Shaping a nanobody against soluble cytochrome b562

The starting design is a 112-residue nanobody (VHH) directed at soluble cytochrome b562. All structures and binding effects described here come from computer models and are not experimental results.

Target sequence: MKRLSSALLPLLAVLLTAPATARDLSEDMDMIAANYSAVLHADNPDTLKQALADMHAAAKDAREATPPKLRGQAPDSPQMQDYRRGIDTLLGQIEQAQTRVDHGDVQGAKQIAGHFKQTRDENHAKFR

Starting nanobody: EVQLVESGGGLVQAGGSLRLSCVASGIIIEDDTIAWYRQPPGNERDWVATIINRYVLRADSVKGRFTVSRDNAKNTLYLQMNSLEPEDTATYYCWDQDDEIWGQGTLVTVSS

Modelled complex:
Amino acid sequence: MKRLSSALLPLLAVLLTAPATARDLSEDMDMIAANYSAVLHADNPDTLKQALADMHAAAKDAREATPPKLRGQAPDSPQMQDYRRGIDTLLGQIEQAQTRVDHGDVQGAKQIAGHFKQTRDENHAKFR
Amino acid sequence: EVQLVESGGGLVQAGGSLRLSCVASGIIIEDDTIAWYRQPPGNERDWVATIINRYVLRADSVKGRFTVSRDNAKNTLYLQMNSLEPEDTATYYCWDQDDEIWGQGTLVTVSS
């Protein structure tokens, strides 16, 4: 009887190959874009809260990423600082929308969300 | 010139299935953020699902019953609706977020 077959956990090897810290920024942007649709048009406050939280988490992760156009630059380069400033603007807008939903102002949150696309697109032009 | 055209709506009994199509022309929807919305009669438009690349996000009310897929060769987005309920009765629209274009809608009626 071979009890060591379960100890050869190839799943452990998969866990050890977790992605490097240089995350795929495109995944963060996809998550932001997908949740933006939900924020814009969902009327359920719980749906809005969840979508805004997911957007916020993805934007925070994107803030720590390096855009492809800026690869090879120092982490504190002026271009990297400008990139993070654009993400910080988006984060501020998401946080304002979260505050509106927390106070029961769904329509105010959606009005703020109308600005997310412009903010994302302006930052997108800087690095891609 | 640029259009999204939905089709596949109709009358179906509760528990039934329908597949809606959204055919794009004048734009290429590969890698675009595309969403399905629905407007119940006399009510506001409500979000149903969004697809971008390999991510699909669905409203909780349709999770597990509706599936979104894309056929890039046909420039077409699909909404597979299973286990339909009378509350799913609505005009269904597709929307291209990147170009901000709506389709004309297709009516789905679910009878009890």

Residues are numbered sequentially along each chain, without an antibody numbering scheme. The nanobody sits along a target helix and the loop that follows it. In CDR2, Ile52, Asn53 and Tyr55 gather around target Asp30, while Thr50 and Leu57 meet target Ala34. In CDR3, Trp95 touches target Leu40, Gln97 hydrogen-bonds to target Ser37, and Glu100 forms a salt bridge with target Lys117. Framework residues Tyr37, Trp47 and Trp102 cover the stretch from target Ser37 onward.

Every substitution is in the nanobody. Each mutant is made from, and compared with, the best design so far, called the reference.

1. With Y55W in CDR2, the modelled interface deteriorates. Tyr55 rests against target Asp30 and Met31, whereas the tryptophan mutant has no reliable binding pose. The larger double ring may fit this patch poorly, and tyrosine stays.

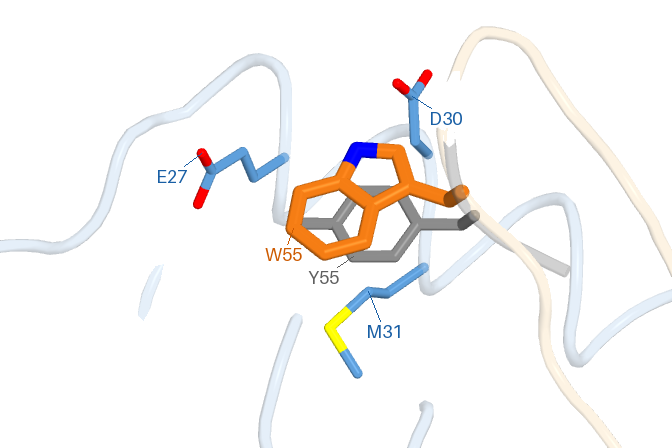
Y55W beside target Glu27, Asp30 and Met31, with the old side chain in gray, the new one in orange and target residues in blue. Here and below, any dashes link polar atoms that lie close in one sampled model; the text goes by what most predictions agree on, which may be fewer bonds.

2. Q97T in CDR3 scores far below the reference. Gln97 lies against target Tyr36 and hydrogen-bonds to target Ser37; with threonine, the complex cannot be modelled with confidence. A short, branched side chain probably lacks the reach needed here, and the mutant is discarded.

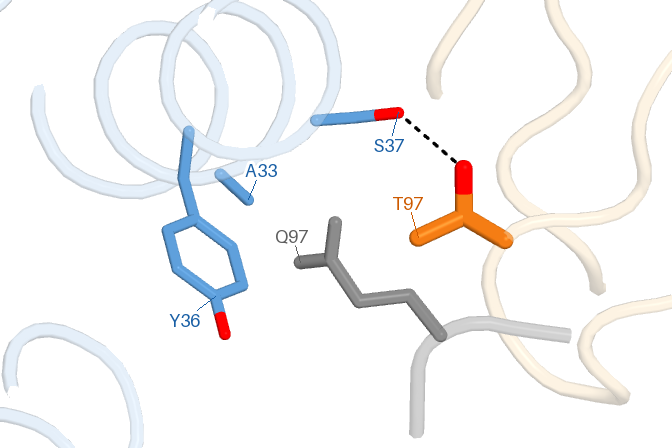
Q97T with target Ala33, Tyr36 and Ser37.

3. T33D in CDR1 and N53L in CDR2 are together predicted to destabilize the complex greatly. In the reference, Thr33 grazes target Ala33 and Ser37, and Asn53 hydrogen-bonds to target Asp30. The mutant has no dependable pose. It both adds a charge near the helix and removes a hydrogen-bond donor, so this result cannot assign blame. Neither substitution is kept.

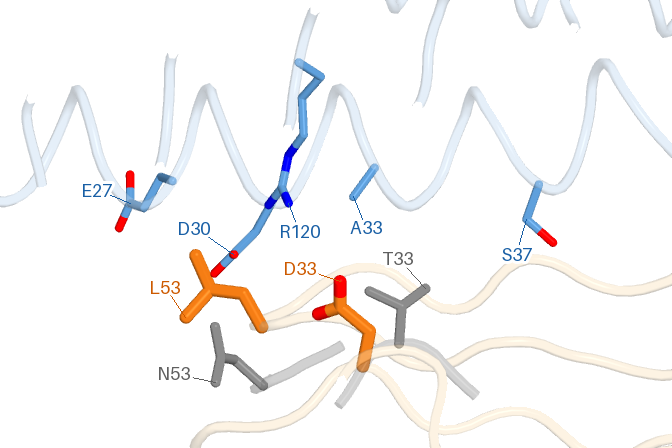
T33D and N53L near target Asp30, Ala33 and Ser37.

4. I52V in CDR2 improves the modelled interface and becomes the reference. Both isoleucine and valine touch target Asp30, so the contacts do not explain the gain. Valine, one carbon smaller but still nonpolar, may sit more comfortably against the helix.

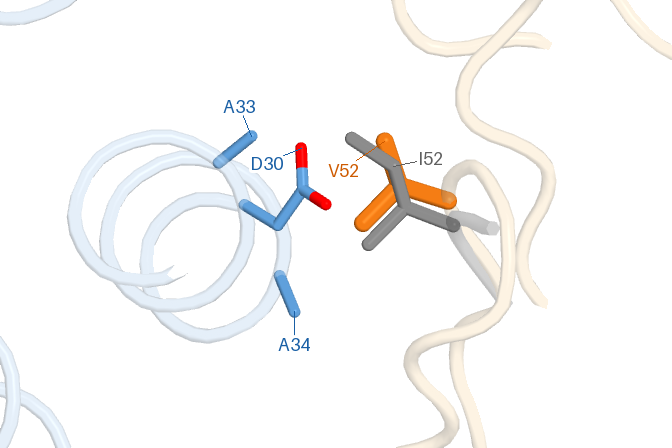
I52V with target Asp30, Ala33 and Ala34.

5. R54N in CDR2 and E100D in CDR3 score about level with the reference. Neither position holds a steady target contact before or after; the starting salt bridge from Glu100 is already absent in this reference. The pair is not adopted.

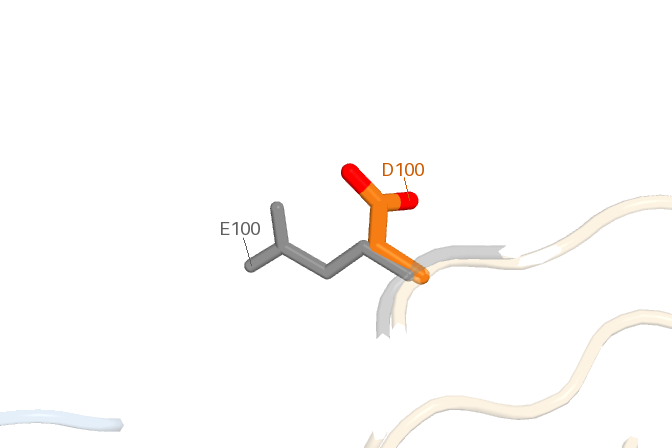
E100D, with no target residue close enough to be drawn.

6. Q97M is predicted to stabilize the complex, and this mutant becomes the reference. Gln97 hydrogen-bonds to the backbone of target Ala33 and Ser37 and to the Ser37 side chain. Methionine gives up these bonds but still lies against target Tyr36, while framework Trp47 loses its contact with target Ser37. The inference is that a long, flexible, nonpolar side chain suits this spot, perhaps because partly burying an amide costs more than its hydrogen bonds repay.

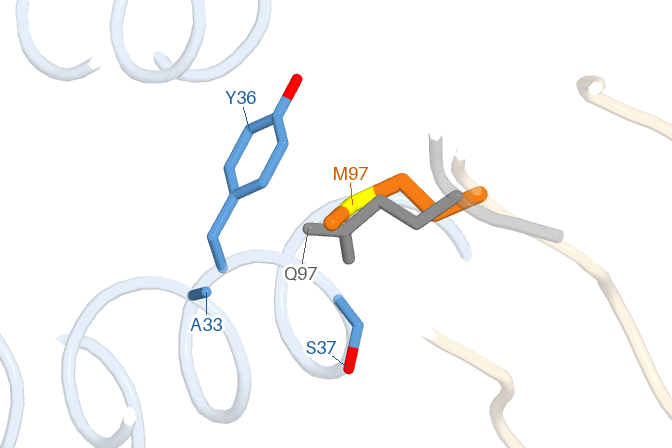
Q97M with target Ala33, Tyr36 and Ser37.

7. The mutant combining L57V in CDR2 with W95L in CDR3 scores below the reference. Val57 keeps leucine's contacts with target Ala34 and Asn35, but Leu95 holds none of tryptophan's with target Ser37, Leu40 and His41. The pose shifts: nanobody Asp60 gains a hydrogen bond to target Thr47, while nanobody Tyr37 loses its bond to the backbone of target Ser37. Losing the broad tryptophan ring is a plausible cause, though the two substitutions are not separated. Both are dropped.

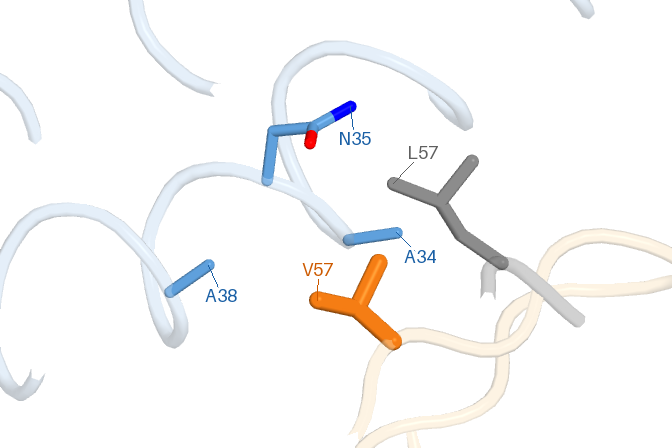
L57V with target Ala34, Asn35 and Ala38.

8. With L57F and M97V, the modelled interface deteriorates sharply. Leu57 had covered target Ala34 and Asn35, and Met97 target Tyr36, but no trustworthy pose emerges for the mutant. Extra bulk at 57, shorter reach at 97, or both could be responsible. The reference stands.

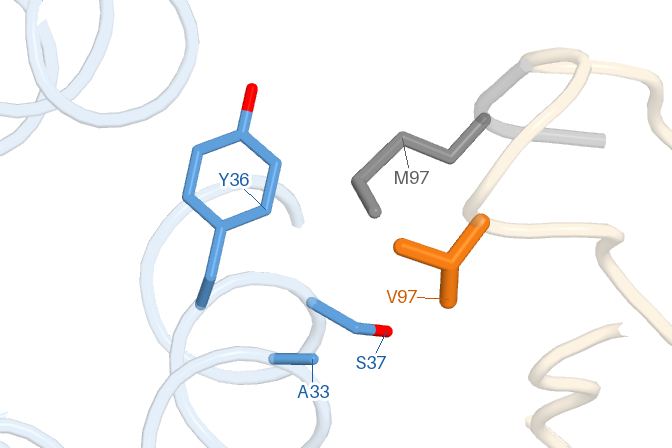
M97V with target Ala33, Tyr36 and Ser37.

9. R54N and E100D, now made in the design carrying Met97, score above the reference and are carried forward. Again, neither position contacts the target steadily, although nanobody Met97 gains a contact with target Leu40. Any benefit is presumably indirect and cannot be credited to either substitution alone. Since the same pair was neutral in mutant 5, its effect may depend on the surrounding sequence.

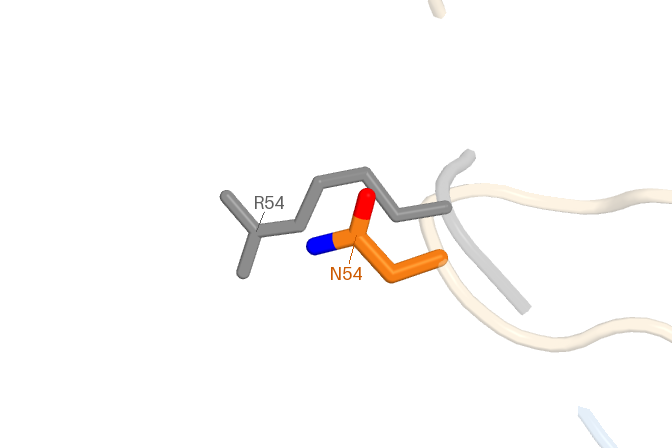
R54N, with no target residue near enough to be drawn.

10. N53L by itself is predicted to destabilize the complex severely and is rejected. Asn53 both touches and hydrogen-bonds to target Asp30, and the leucine mutant finds no reliable pose. Leucine is similar in size but cannot donate a hydrogen bond, which suggests that the carboxylate needs a polar partner. This substitution could account for the result of mutant 3, leaving the effect of T33D unknown.

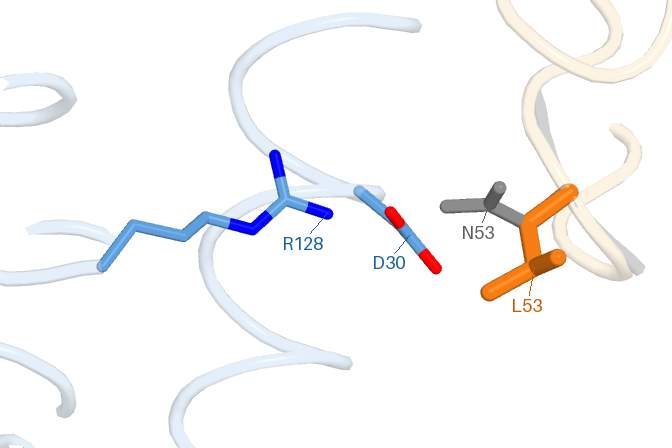
N53L, overlaid on the reference pose, with target Asp30 and Arg128.

11. Y55F leaves the modelled interface essentially unchanged. Phenylalanine meets target Asp30, Met31 and Ala34 just as tyrosine does, although neighbouring Asn53 packs less against target Asp30. The ring appears to matter more than its hydroxyl group. With nothing gained, Tyr55 remains.

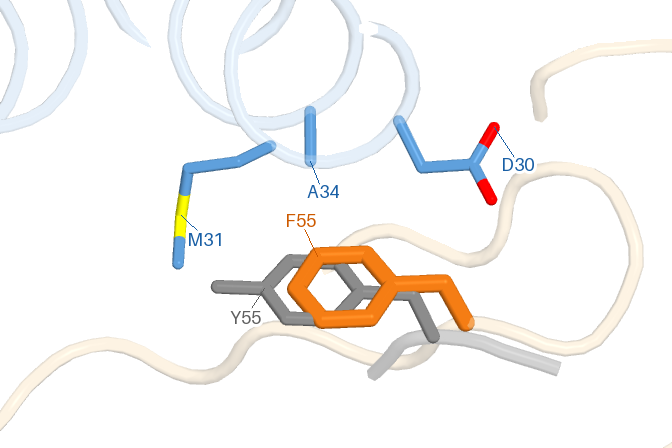
Y55F with target Asp30, Met31 and Ala34.

12. L57F alone scores far below the reference and is not kept. Leucine fits against target Ala34 and Asn35, while phenylalanine leaves the pose uncertain. A rigid ring is probably too bulky this close to the helix. Mutant 8 therefore tells us little about valine at 97.

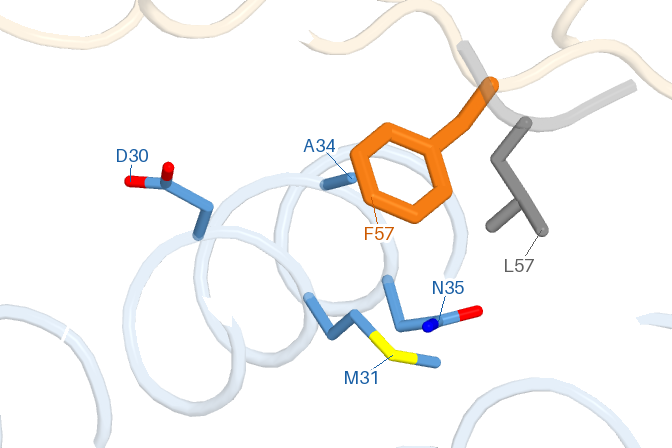
L57F with target Asp30, Met31, Ala34 and Asn35.

13. For T33S, the prediction is a less stable complex. Thr33 only brushes target Ala33 and Ser37, and serine makes no steady contact. Nanobody Val52 gains contacts with target Ala33 and Ala34, but Met97 loses target Leu40. Threonine's methyl group may help position the surrounding side chains, and Thr33 is retained.

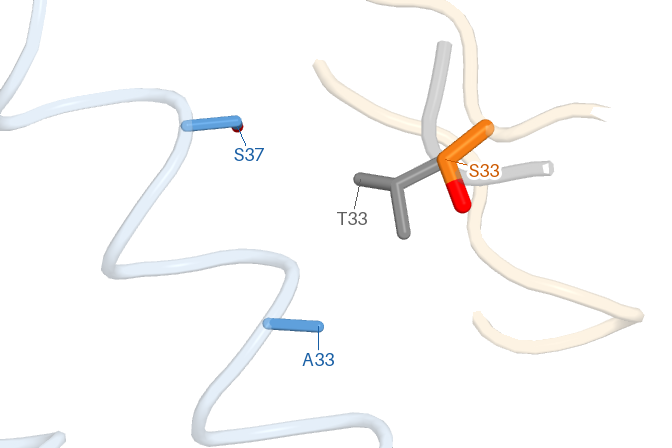
T33S with target Ala33 and Ser37.

14. T33N makes the modelled interface deteriorate drastically and is discarded. Threonine's light contact with target Ala33 and Ser37 gives way to a complex with no dependable pose. Since both a smaller and a larger polar residue fare worse, threonine's compact, branched shape seems to be what fits.

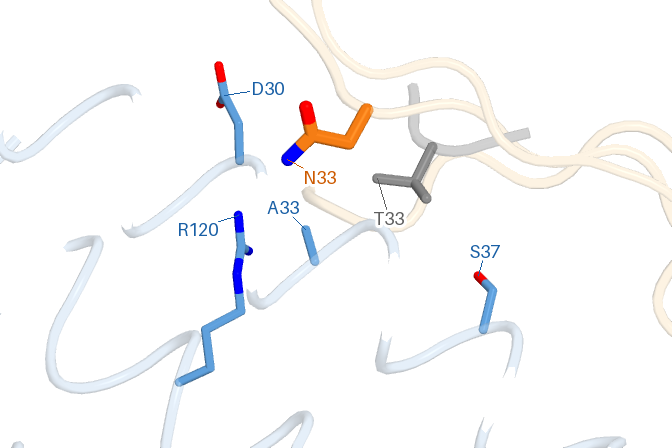
T33N with target Asp30, Ala33, Ser37 and Arg120.

15. V52T scores below the reference, so valine stays. Both residues touch target Asp30, and the contacts offer no explanation. Threonine has nearly the shape of valine but swaps a methyl for a hydroxyl, suggesting a preference for nonpolar character even beside an acidic residue.

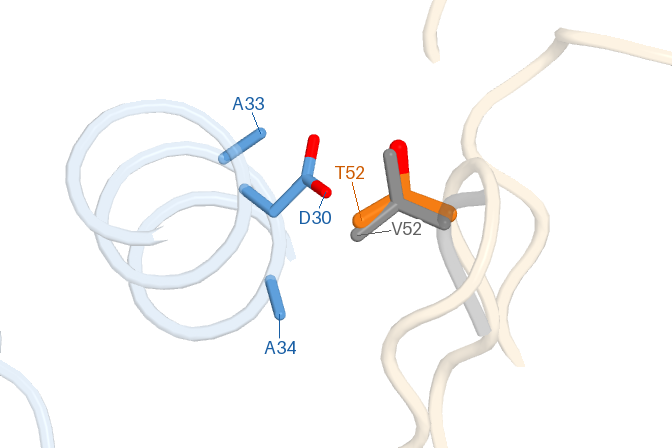
V52T with target Asp30, Ala33 and Ala34.

16. A large destabilization is predicted for T50Q in CDR2. Thr50 sits against target Ala34 and hydrogen-bonds to target Ser37; the glutamine mutant cannot be placed with confidence. Glutamine can also form hydrogen bonds, but it is probably too long for this close approach. Thr50 is kept.

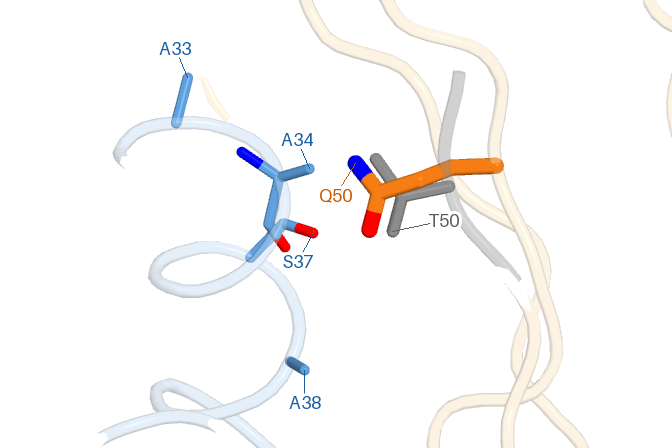
T50Q, overlaid on the reference pose, with target Ala33, Ala34, Ser37 and Ala38.

17. Y55Q scores far below the reference and is set aside. Tyrosine spreads across target Asp30, Met31 and Ala34, whereas glutamine yields no reliable pose. Taken with the tryptophan and phenylalanine mutants, this points to a single aromatic ring as the best fit.

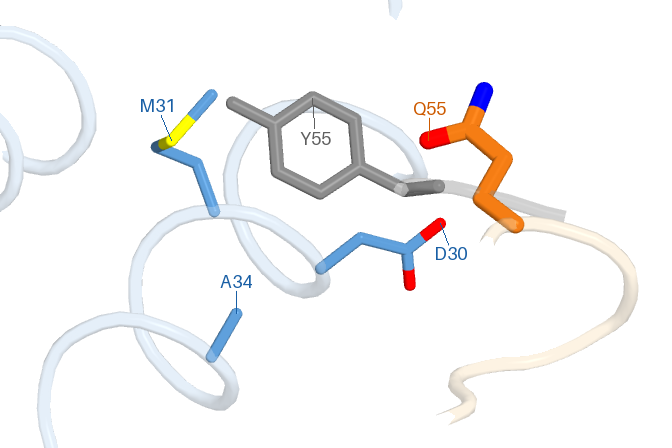
Y55Q with target Asp30, Met31 and Ala34.

The best design overall is mutant 9, which carries I52V, R54N, Q97M and E100D. It scores far above the starting design, and its interface is predicted with confidence.

Final nanobody: EVQLVESGGGLVQAGGSLRLSCVASGIIIEDDTIAWYRQPPGNERDWVATIVNNYVLRADSVKGRFTVSRDNAKNTLYLQMNSLEPEDTATYYCWDMDDDIWGQGTLVTVSS

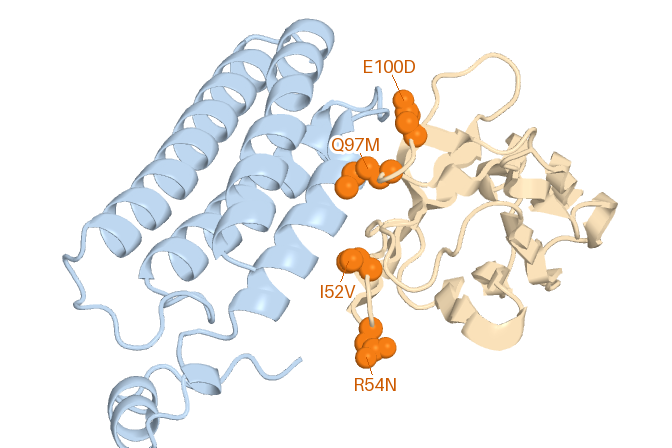
The whole final complex, with the target in pale blue, the nanobody in pale orange and the side chains that differ from the start as orange spheres.

For this target, the predictions favor a close fit along the helix from Asp30 to Leu40. Around target Asp30, they favor a hydrogen-bond donor at nanobody position 53, a small nonpolar valine at 52, and tyrosine or phenylalanine at 55, which also covers target Met31. Near target Ala33, Ala34 and Ser37, they favor compact threonines at 33 and 50, with leucine at 57. Position 97 does best with methionine, which in the final model spans target Ala33, Tyr36, Ser37 and Leu40.

Nanobody Trp95 covers target Leu40 and His41 and seems worth keeping, though it is never changed alone. Framework residues Tyr37, Glu44 to Trp47, and Trp102 extend the interface over the target loop from His41 to Asn44 and on to Thr47, but their preferences are untested. Asn54 and Asp100 are favored only as a pair, without steady target contact.

The predictions argue against added bulk at 50, 55 or 57, glutamine at 55, leucine at 53, and a short, branched residue such as threonine at 97. They also disfavor threonine at 52 and serine or asparagine at 33.